Designing a minibinder against an AA1-like domain-containing protein

The target is an AA1-like domain-containing protein from leotiomyceta, and the sequence may be just one domain of it.

Target: MQFTTALMATLMAGTSLATINFGKARYDSGNVDVAIWIDGENACTYVYQGHNNPCDFNGGKFQAQNGFKYTVKDCGNSAFHLENADGSFNSFAHFNPYNNAGSGCANSQGRYHVDQEWSFY

Starting binder, a 94-residue helical minibinder: NEEDENSIEGKKKQEKIKKTLIKLLKAEKKSKDKQYKQAGLLSPEQQKEIDELFEELLGDPNASLKELLEKMEKYHEKRHKIVKEAEAEKRQQQ

The predicted pose of the binder on its target:
Amino acid sequence: MQFTTALMATLMAGTSLATINFGKARYDSGNVDVAIWIDGENACTYVYQGHNNPCDFNGGKFQAQNGFKYTVKDCGNSAFHLENADGSFNSFAHFNPYNNAGSGCANSQGRYHVDQEWSFY
Amino acid sequence: NEEDENSIEGKKKQEKIKKTLIKLLKAEKKSKDKQYKQAGLLSPEQQKEIDELFEELLGDPNASLKELLEKMEKYHEKRHKIVKEAEAEKRQQQ
């Protein structure tokens, strides 16, 4: 079951064509992380991209679970988009809300759930 | 939001935003086409469909910023559906 799904996600995640999801990890403590993960992967294992403006955290740069590096750009306006590591355009962000994209999550900081807000495709 | 959208200054701002979005849309199209080709994802028919959608998106150079944003949303929705269909077809052939 999970092996077949993981294989298909890995095949698509092995290219810069992966759909990247974006949202918030909301902890029971009240803390909120900006969360980024590959579509089809477990949102609970999100990549942390700060607490506030994701374009300000690490210059907008992150490494996704597929090993590819990206930069978020133009946060907070209609040009919100993702760049590839070489600076070429990857995708615009698309409003794509889905509550509890990750639920029942826990780590050393506590319990949380992940709400999806945008997808880059 | 405090500026009058119909003022000369408001119309200049909207025109600058529109030009920037068009530039980014063209950059996205170029990048996506290269990626689709490298991945061997799309049939010639699917690529043609996306090309036609893109020409429709930019077909009226006098469209307002609001009109461009609405067409942009439709363009991306339709393109995404084509790409997901292509992914599913490739998965079946494997």
């Amino acid at each position: 079951m999970q092996f077949t799904t993981a294989l298909m996600a890995t095949l698509m995640a092995g290219t810069s064509l992966a759909t990247i999801n974006f949202g918030k990890a909301r902890y029971d403590s009240g803390n909120v992380d900006v969360a980024i993960w590959i579509d089809g992967e477990n949102a609970c294992t999100y990549v942390y991209q700060g607490h506030n403006n994701p374009c300000d955290f690490n210059g907008g740069k992150f490494q996704a679970q597929n090993g590819f590096k990206y930069t978020v750009k133009d946060c907070g306006n209609s040009a919100f988009h993702l760049e590839n590591a070489d600076g070429s355009f990857n995708s615009f962000a698309h409003f794509n809300p889905y509550n509890n994209a990750g639920s029942g999550c826990a780590n050393s900081q506590g319990r949380y759930h992940v709400d999806q807000e945008w997808s880059f495709y | 939001n405090e500026e009058d959208e119909n003022s000369i200054e408001g119309k200049k701002k909207q025109e600058k935003i529109k030009k920037t979005l068009i530039k980014l849309l063209k950059a996205e199209k170029k990048s996506k086409d290269k990626q689709y080709k490298q991945a061997g994802l799309l049939s010639p028919e699917q690529q043609k469909e996306i090309d036609e959608l893109f020409e429709e998106l930019l077909g009226d150079p006098n469209a307002s910023l609001k009109e461009l944003l609405e067409k942009m949303e439709k363009y991306h929705e339709k393109r995404h559906k084509i790409v997901k269909e292509a992914e599913a077809e490739k998965r079946q052939q494997q």

The site spans the target's strand residues N90, S91, F92 and H94, loop residues including L17, S78, A79, F89 and Y121, and the helical T15. All structures and binding effects here come from computation, not from the bench. Each trial mutates the baseline, meaning the best binder so far.

1. Q: Is A27→F + R79→V predicted to be neutral for binding? A: No, it is detrimental. In helix 2, F27 only grazes target F89, as alanine does. In helix 4, valine gives up arginine's hydrogen bond to the backbone of target Y121. That loss is a plausible cause, though the mutations are not tested separately.

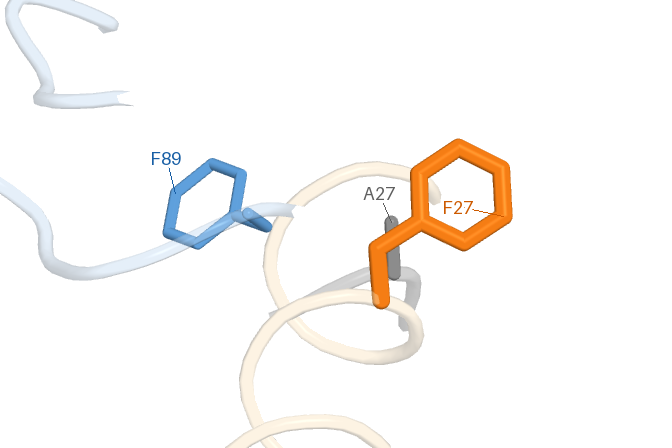
A27→F beside target F89, with the old side chain gray, the new one orange and target residues blue. Here and below, any dashes link polar atoms that lie close in one sampled model; only those that persist from model to model count as bonds in the text.

2. Q: Does L25→F + L69→Q leave predicted binding better or worse than the baseline's? A: Worse. Position 25 in helix 2 rests against target F92 with either side chain, and position 69 in helix 4 still just brushes target S78. These unchanged contacts do not explain the decline.

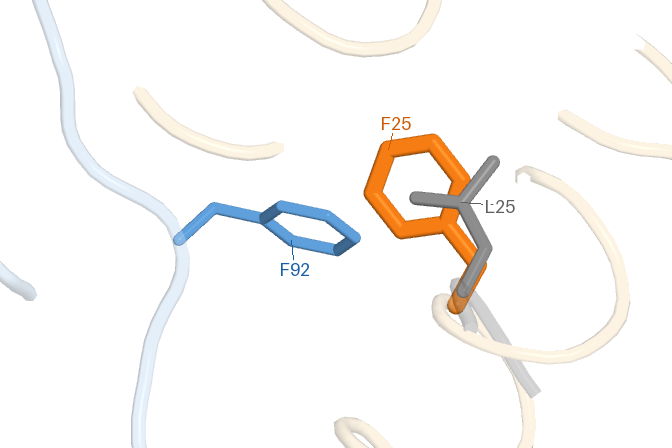
L25→F beside target F92.

3. Q: Would swapping the baseline for E28→V + L41→I improve predicted binding? A: No, it is a large setback. The binder can no longer be placed reliably on the target. Baseline E28 lies against target F89 and F92 and hydrogen-bonds to the F92 backbone, which a valine side chain cannot do. Loop residue L41 only skims target L17, so E28→V is the likelier cause.

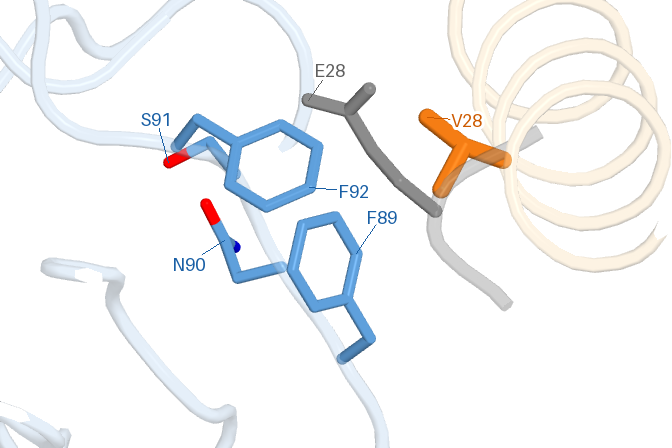
E28→V with target F89, N90, S91 and F92.

4. Q: Is E28→D + K32→G a predicted gain in affinity? A: No, affinity falls sharply. The shorter aspartate keeps both target phenylalanines but misses the F92 backbone bond. Glycine loses lysine's bonds to target S91 and the N90 backbone. Binder S31 picks up a bond to that backbone, apparently too little to compensate.

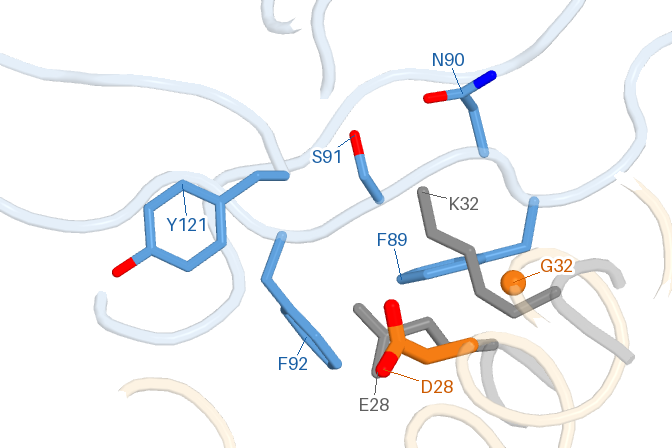
E28→D + K32→G with target F89 to F92 and Y121.

5. Q: Does I50→L + H80→R do anything to predicted binding? A: Not really, so the baseline stays. Position 50 in helix 3 has no lasting target contact either way. In helix 4, arginine leans on target Y121 as histidine does, suggesting that either can cover this ring.

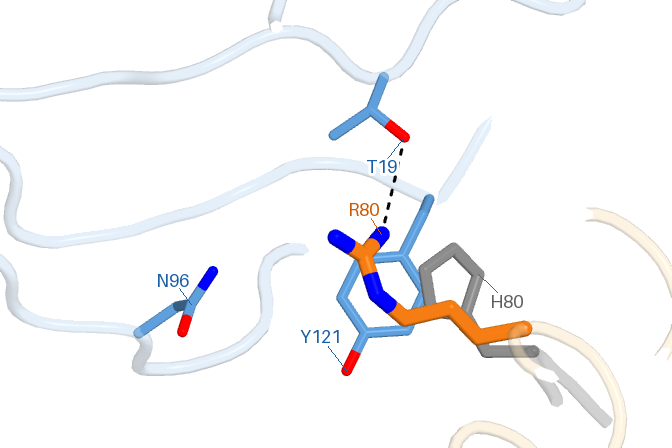
H80→R with target T19, N96 and Y121.

6. Q: Is L24→I + H76→N neutral in the prediction? A: No, it is strongly detrimental. In helix 2, isoleucine keeps leucine's contacts with target F89 and F92. In helix 4, asparagine retains target H94 but loses F92. The binder shifts, and its R79 settles against target Y121. Either mutation could be responsible.

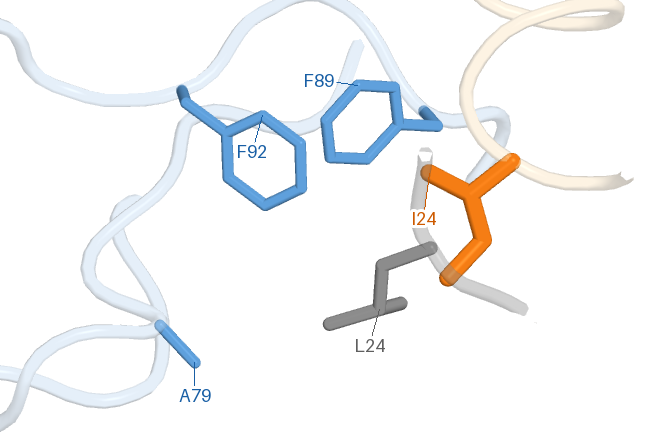
L24→I with target A79, F89 and F92.

7. Q: Does H76→T leave the binder's predicted grip better or worse? A: Much worse. Threonine touches target H94 and Y121 but, like asparagine, loses F92, although binder L21 now meets that ring. This lone mutation shows that position 76 matters, probably because histidine's flat ring fits against both F92 and H94.

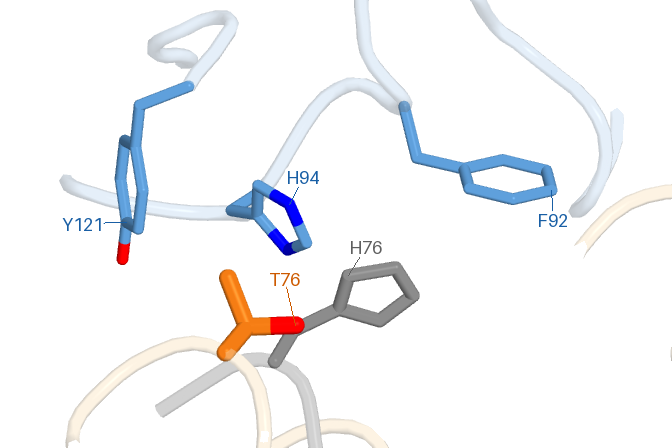
H76→T with target F92, H94 and Y121.

8. Q: Would moving to L21→N + L24→M improve predicted binding? A: No, it is a lateral move and is not kept. Asparagine gives up target A79, while flexible methionine reaches target A79 and H81 as well as F89 and F92. Binder A39 also meets target A13. The gains and the loss may cancel.

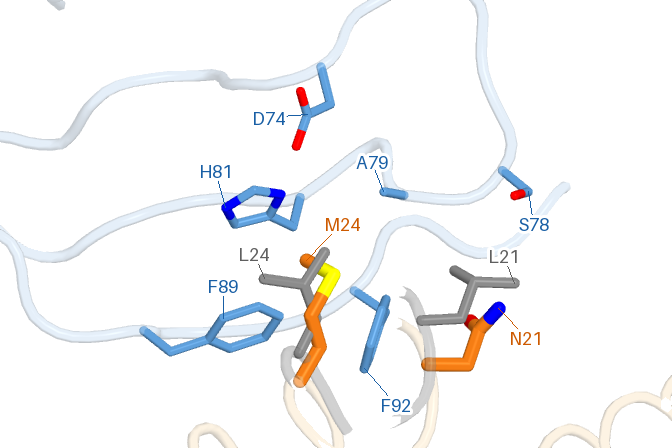
L21→N + L24→M with target residues including A79, H81, F89 and F92.

9. Q: Is I17→E a predicted gain-of-affinity mutation? A: Yes, affinity improves, and this becomes the baseline. Isoleucine at this helix 2 position makes no regular target contact, whereas glutamate hydrogen-bonds to target S78. A carboxylate suits a serine partner, and the new bond probably accounts for the gain.

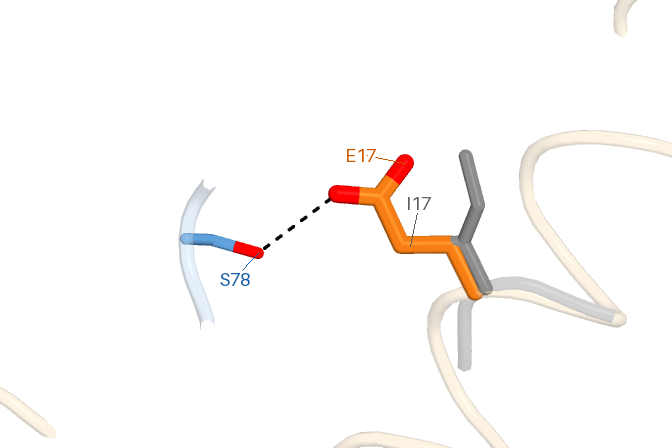
I17→E beside target S78.

10. Q: Does K84→Q + E87→M do anything to modelled binding? A: Yes, it strengthens it, and both helix 4 mutations carry forward. Lysine skims target T19 and D39, glutamine only T19. Methionine lies against target L17, where glutamate has no stable contact, while binder S31 loses some packing with target F89. The hydrophobic pairing may drive the gain, but it is not isolated.

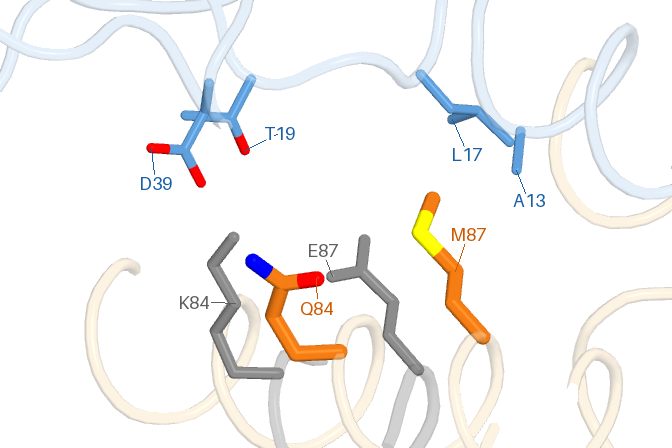
K84→Q + E87→M with target A13, L17, T19 and D39.

11. Q: Is S31→N predicted to be neutral? A: Yes, and serine stays. Both small polar side chains hydrogen-bond from helix 2 to the backbone of target F89, so they appear to do the same job.

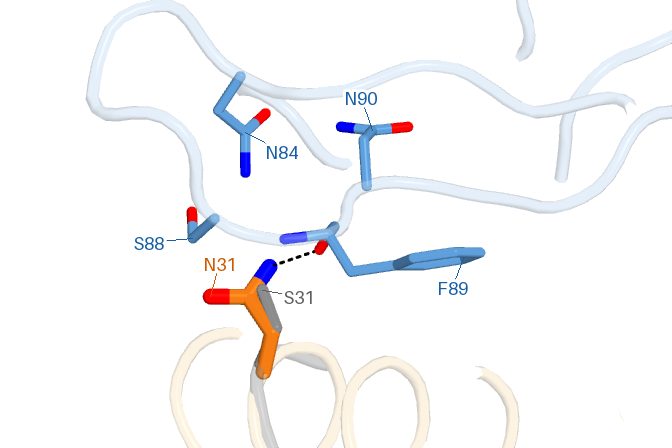
S31→N with target N84, S88, F89 and N90.

12. Q: Does Y36→W + H76→Q make predicted binding better or worse? A: Worse. In helix 2, tryptophan only grazes target L17, which tyrosine rests against, and binder Q35 loses L17 too. Glutamine keeps target F92 and H94, and binder R91 gains target M8. Poorer coverage of L17 may be the cost, as may losing the histidine ring.

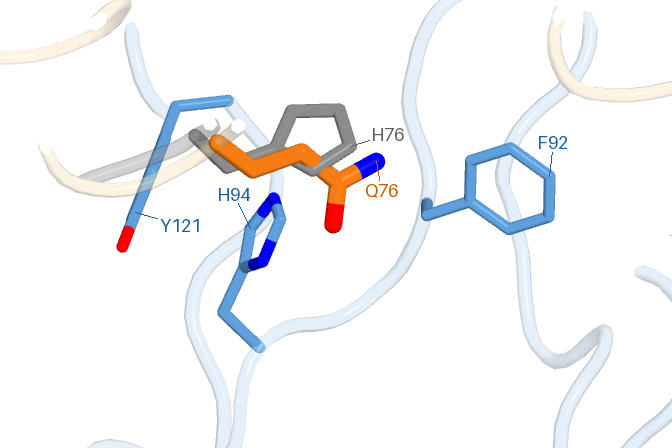
H76→Q with target F92, H94 and Y121.

13. Q: Would switching to K32→N + Q35→K improve predicted binding? A: No, it is a major setback. The shorter N32 loses the bonds to target S91 and the N90 backbone. K35 still touches target S16 but loses the hydrogen bond to it and the L17 contact. Binder E28's bond to the target F92 backbone also goes, suggesting that these polar contacts support one another.

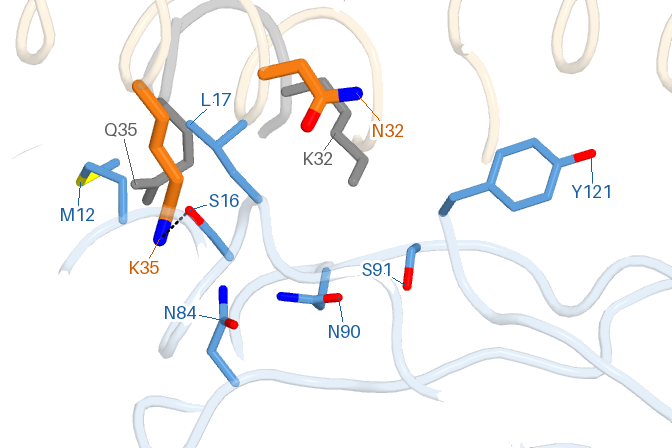
K32→N + Q35→K with target residues including S16, L17, N90 and S91.

14. Q: Is L24→V a gain in computed affinity? A: No, it reduces affinity greatly. Valine still meets target F89 and F92, but binder E28 loses its F92 backbone bond. Valine, like isoleucine in trial 6, branches close to the backbone, and that shape may disturb how helix 2 sits.

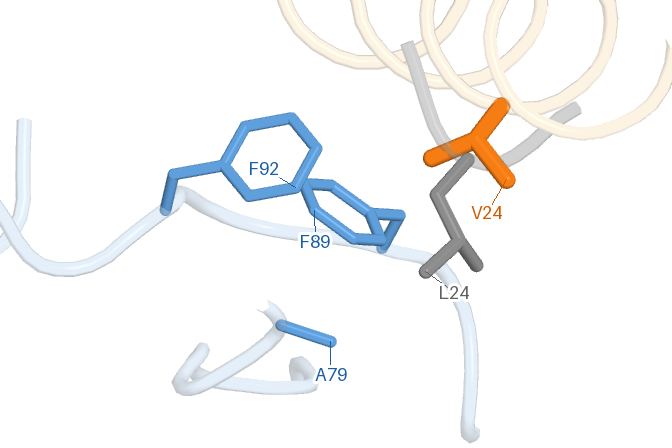
L24→V with target A79, F89 and F92.

15. Q: Does L24→G + L25→A do anything to predicted binding? A: Yes, it strengthens it, giving a new baseline. G24 only brushes target F89 and F92, and A25 only F92. However, binder A27 now rests against F89, and E28 adds target S91. Removing bulk may let helix 2 sit closer, though neither mutation can be credited alone.

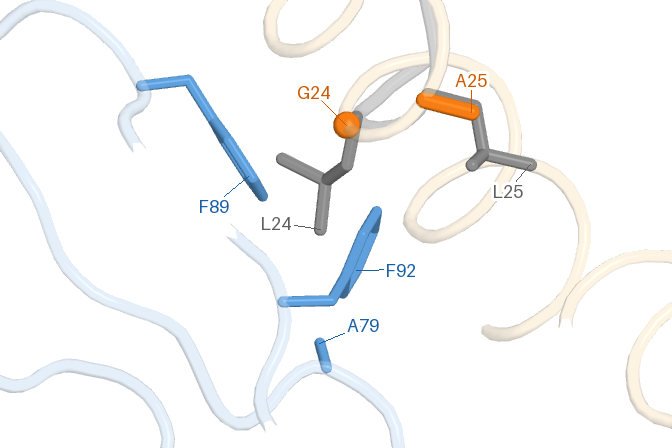
L24→G + L25→A with target A79, F89 and F92.

16. Q: Is E28→M + L69→F neutral for predicted binding? A: No, it is severely detrimental, leaving no trustworthy binding arrangement. Methionine has length but cannot reproduce glutamate's bond to the target F92 backbone. L69 only skims target S78, so losing glutamate is the likelier cause, although the bulkier F69 may contribute.

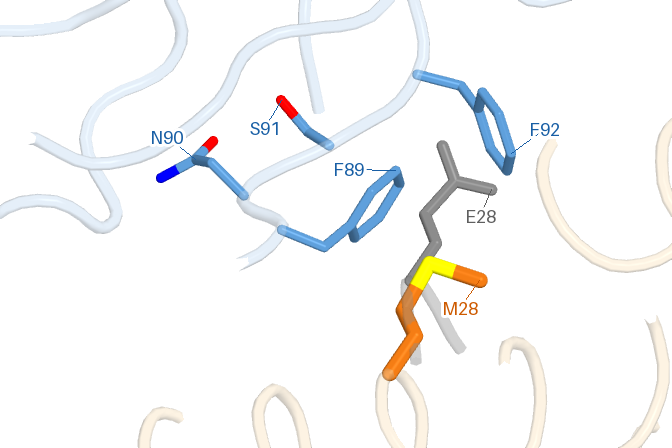
E28→M with target F89, N90, S91 and F92.

The best design comes from trial 15 and carries I17→E + L24→G + L25→A + K84→Q + E87→M. It is predicted to bind far better than the start, with a confidently modelled interface.

Final binder: NEEDENSIEGKKKQEKEKKTLIKGAKAEKKSKDKQYKQAGLLSPEQQKEIDELFEELLGDPNASLKELLEKMEKYHEKRHKIVQEAMAEKRQQQ

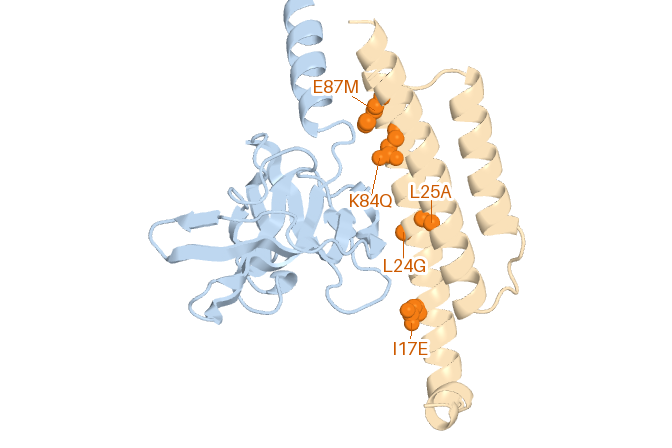
The final complex, with the target pale blue, the binder pale orange and side chains that differ from the start as orange spheres.

The predictions favor a binder centered on the target's F89 to H94 stretch. Binder E28 covers target F89 and F92 and bonds to the F92 backbone, while H76 spans F92 and H94, and L21 and M72 add hydrophobic contact with F92. They also favor lysine at binder position 32 for target S91, serine or asparagine at 31 for the F89 backbone, and small residues at 24 and 25 together.

Around this center, the predictions favor glutamate at binder position 17 for target S78, arginine at 79 and histidine or arginine at 80 for target Y121, and Q35, Y36 and M87 around target L17. They disfavor valine, and probably isoleucine, at 24, and threonine at 76. Replacing E28, shortening K32 or removing R79 also looks costly, though those mutations are only tested in pairs.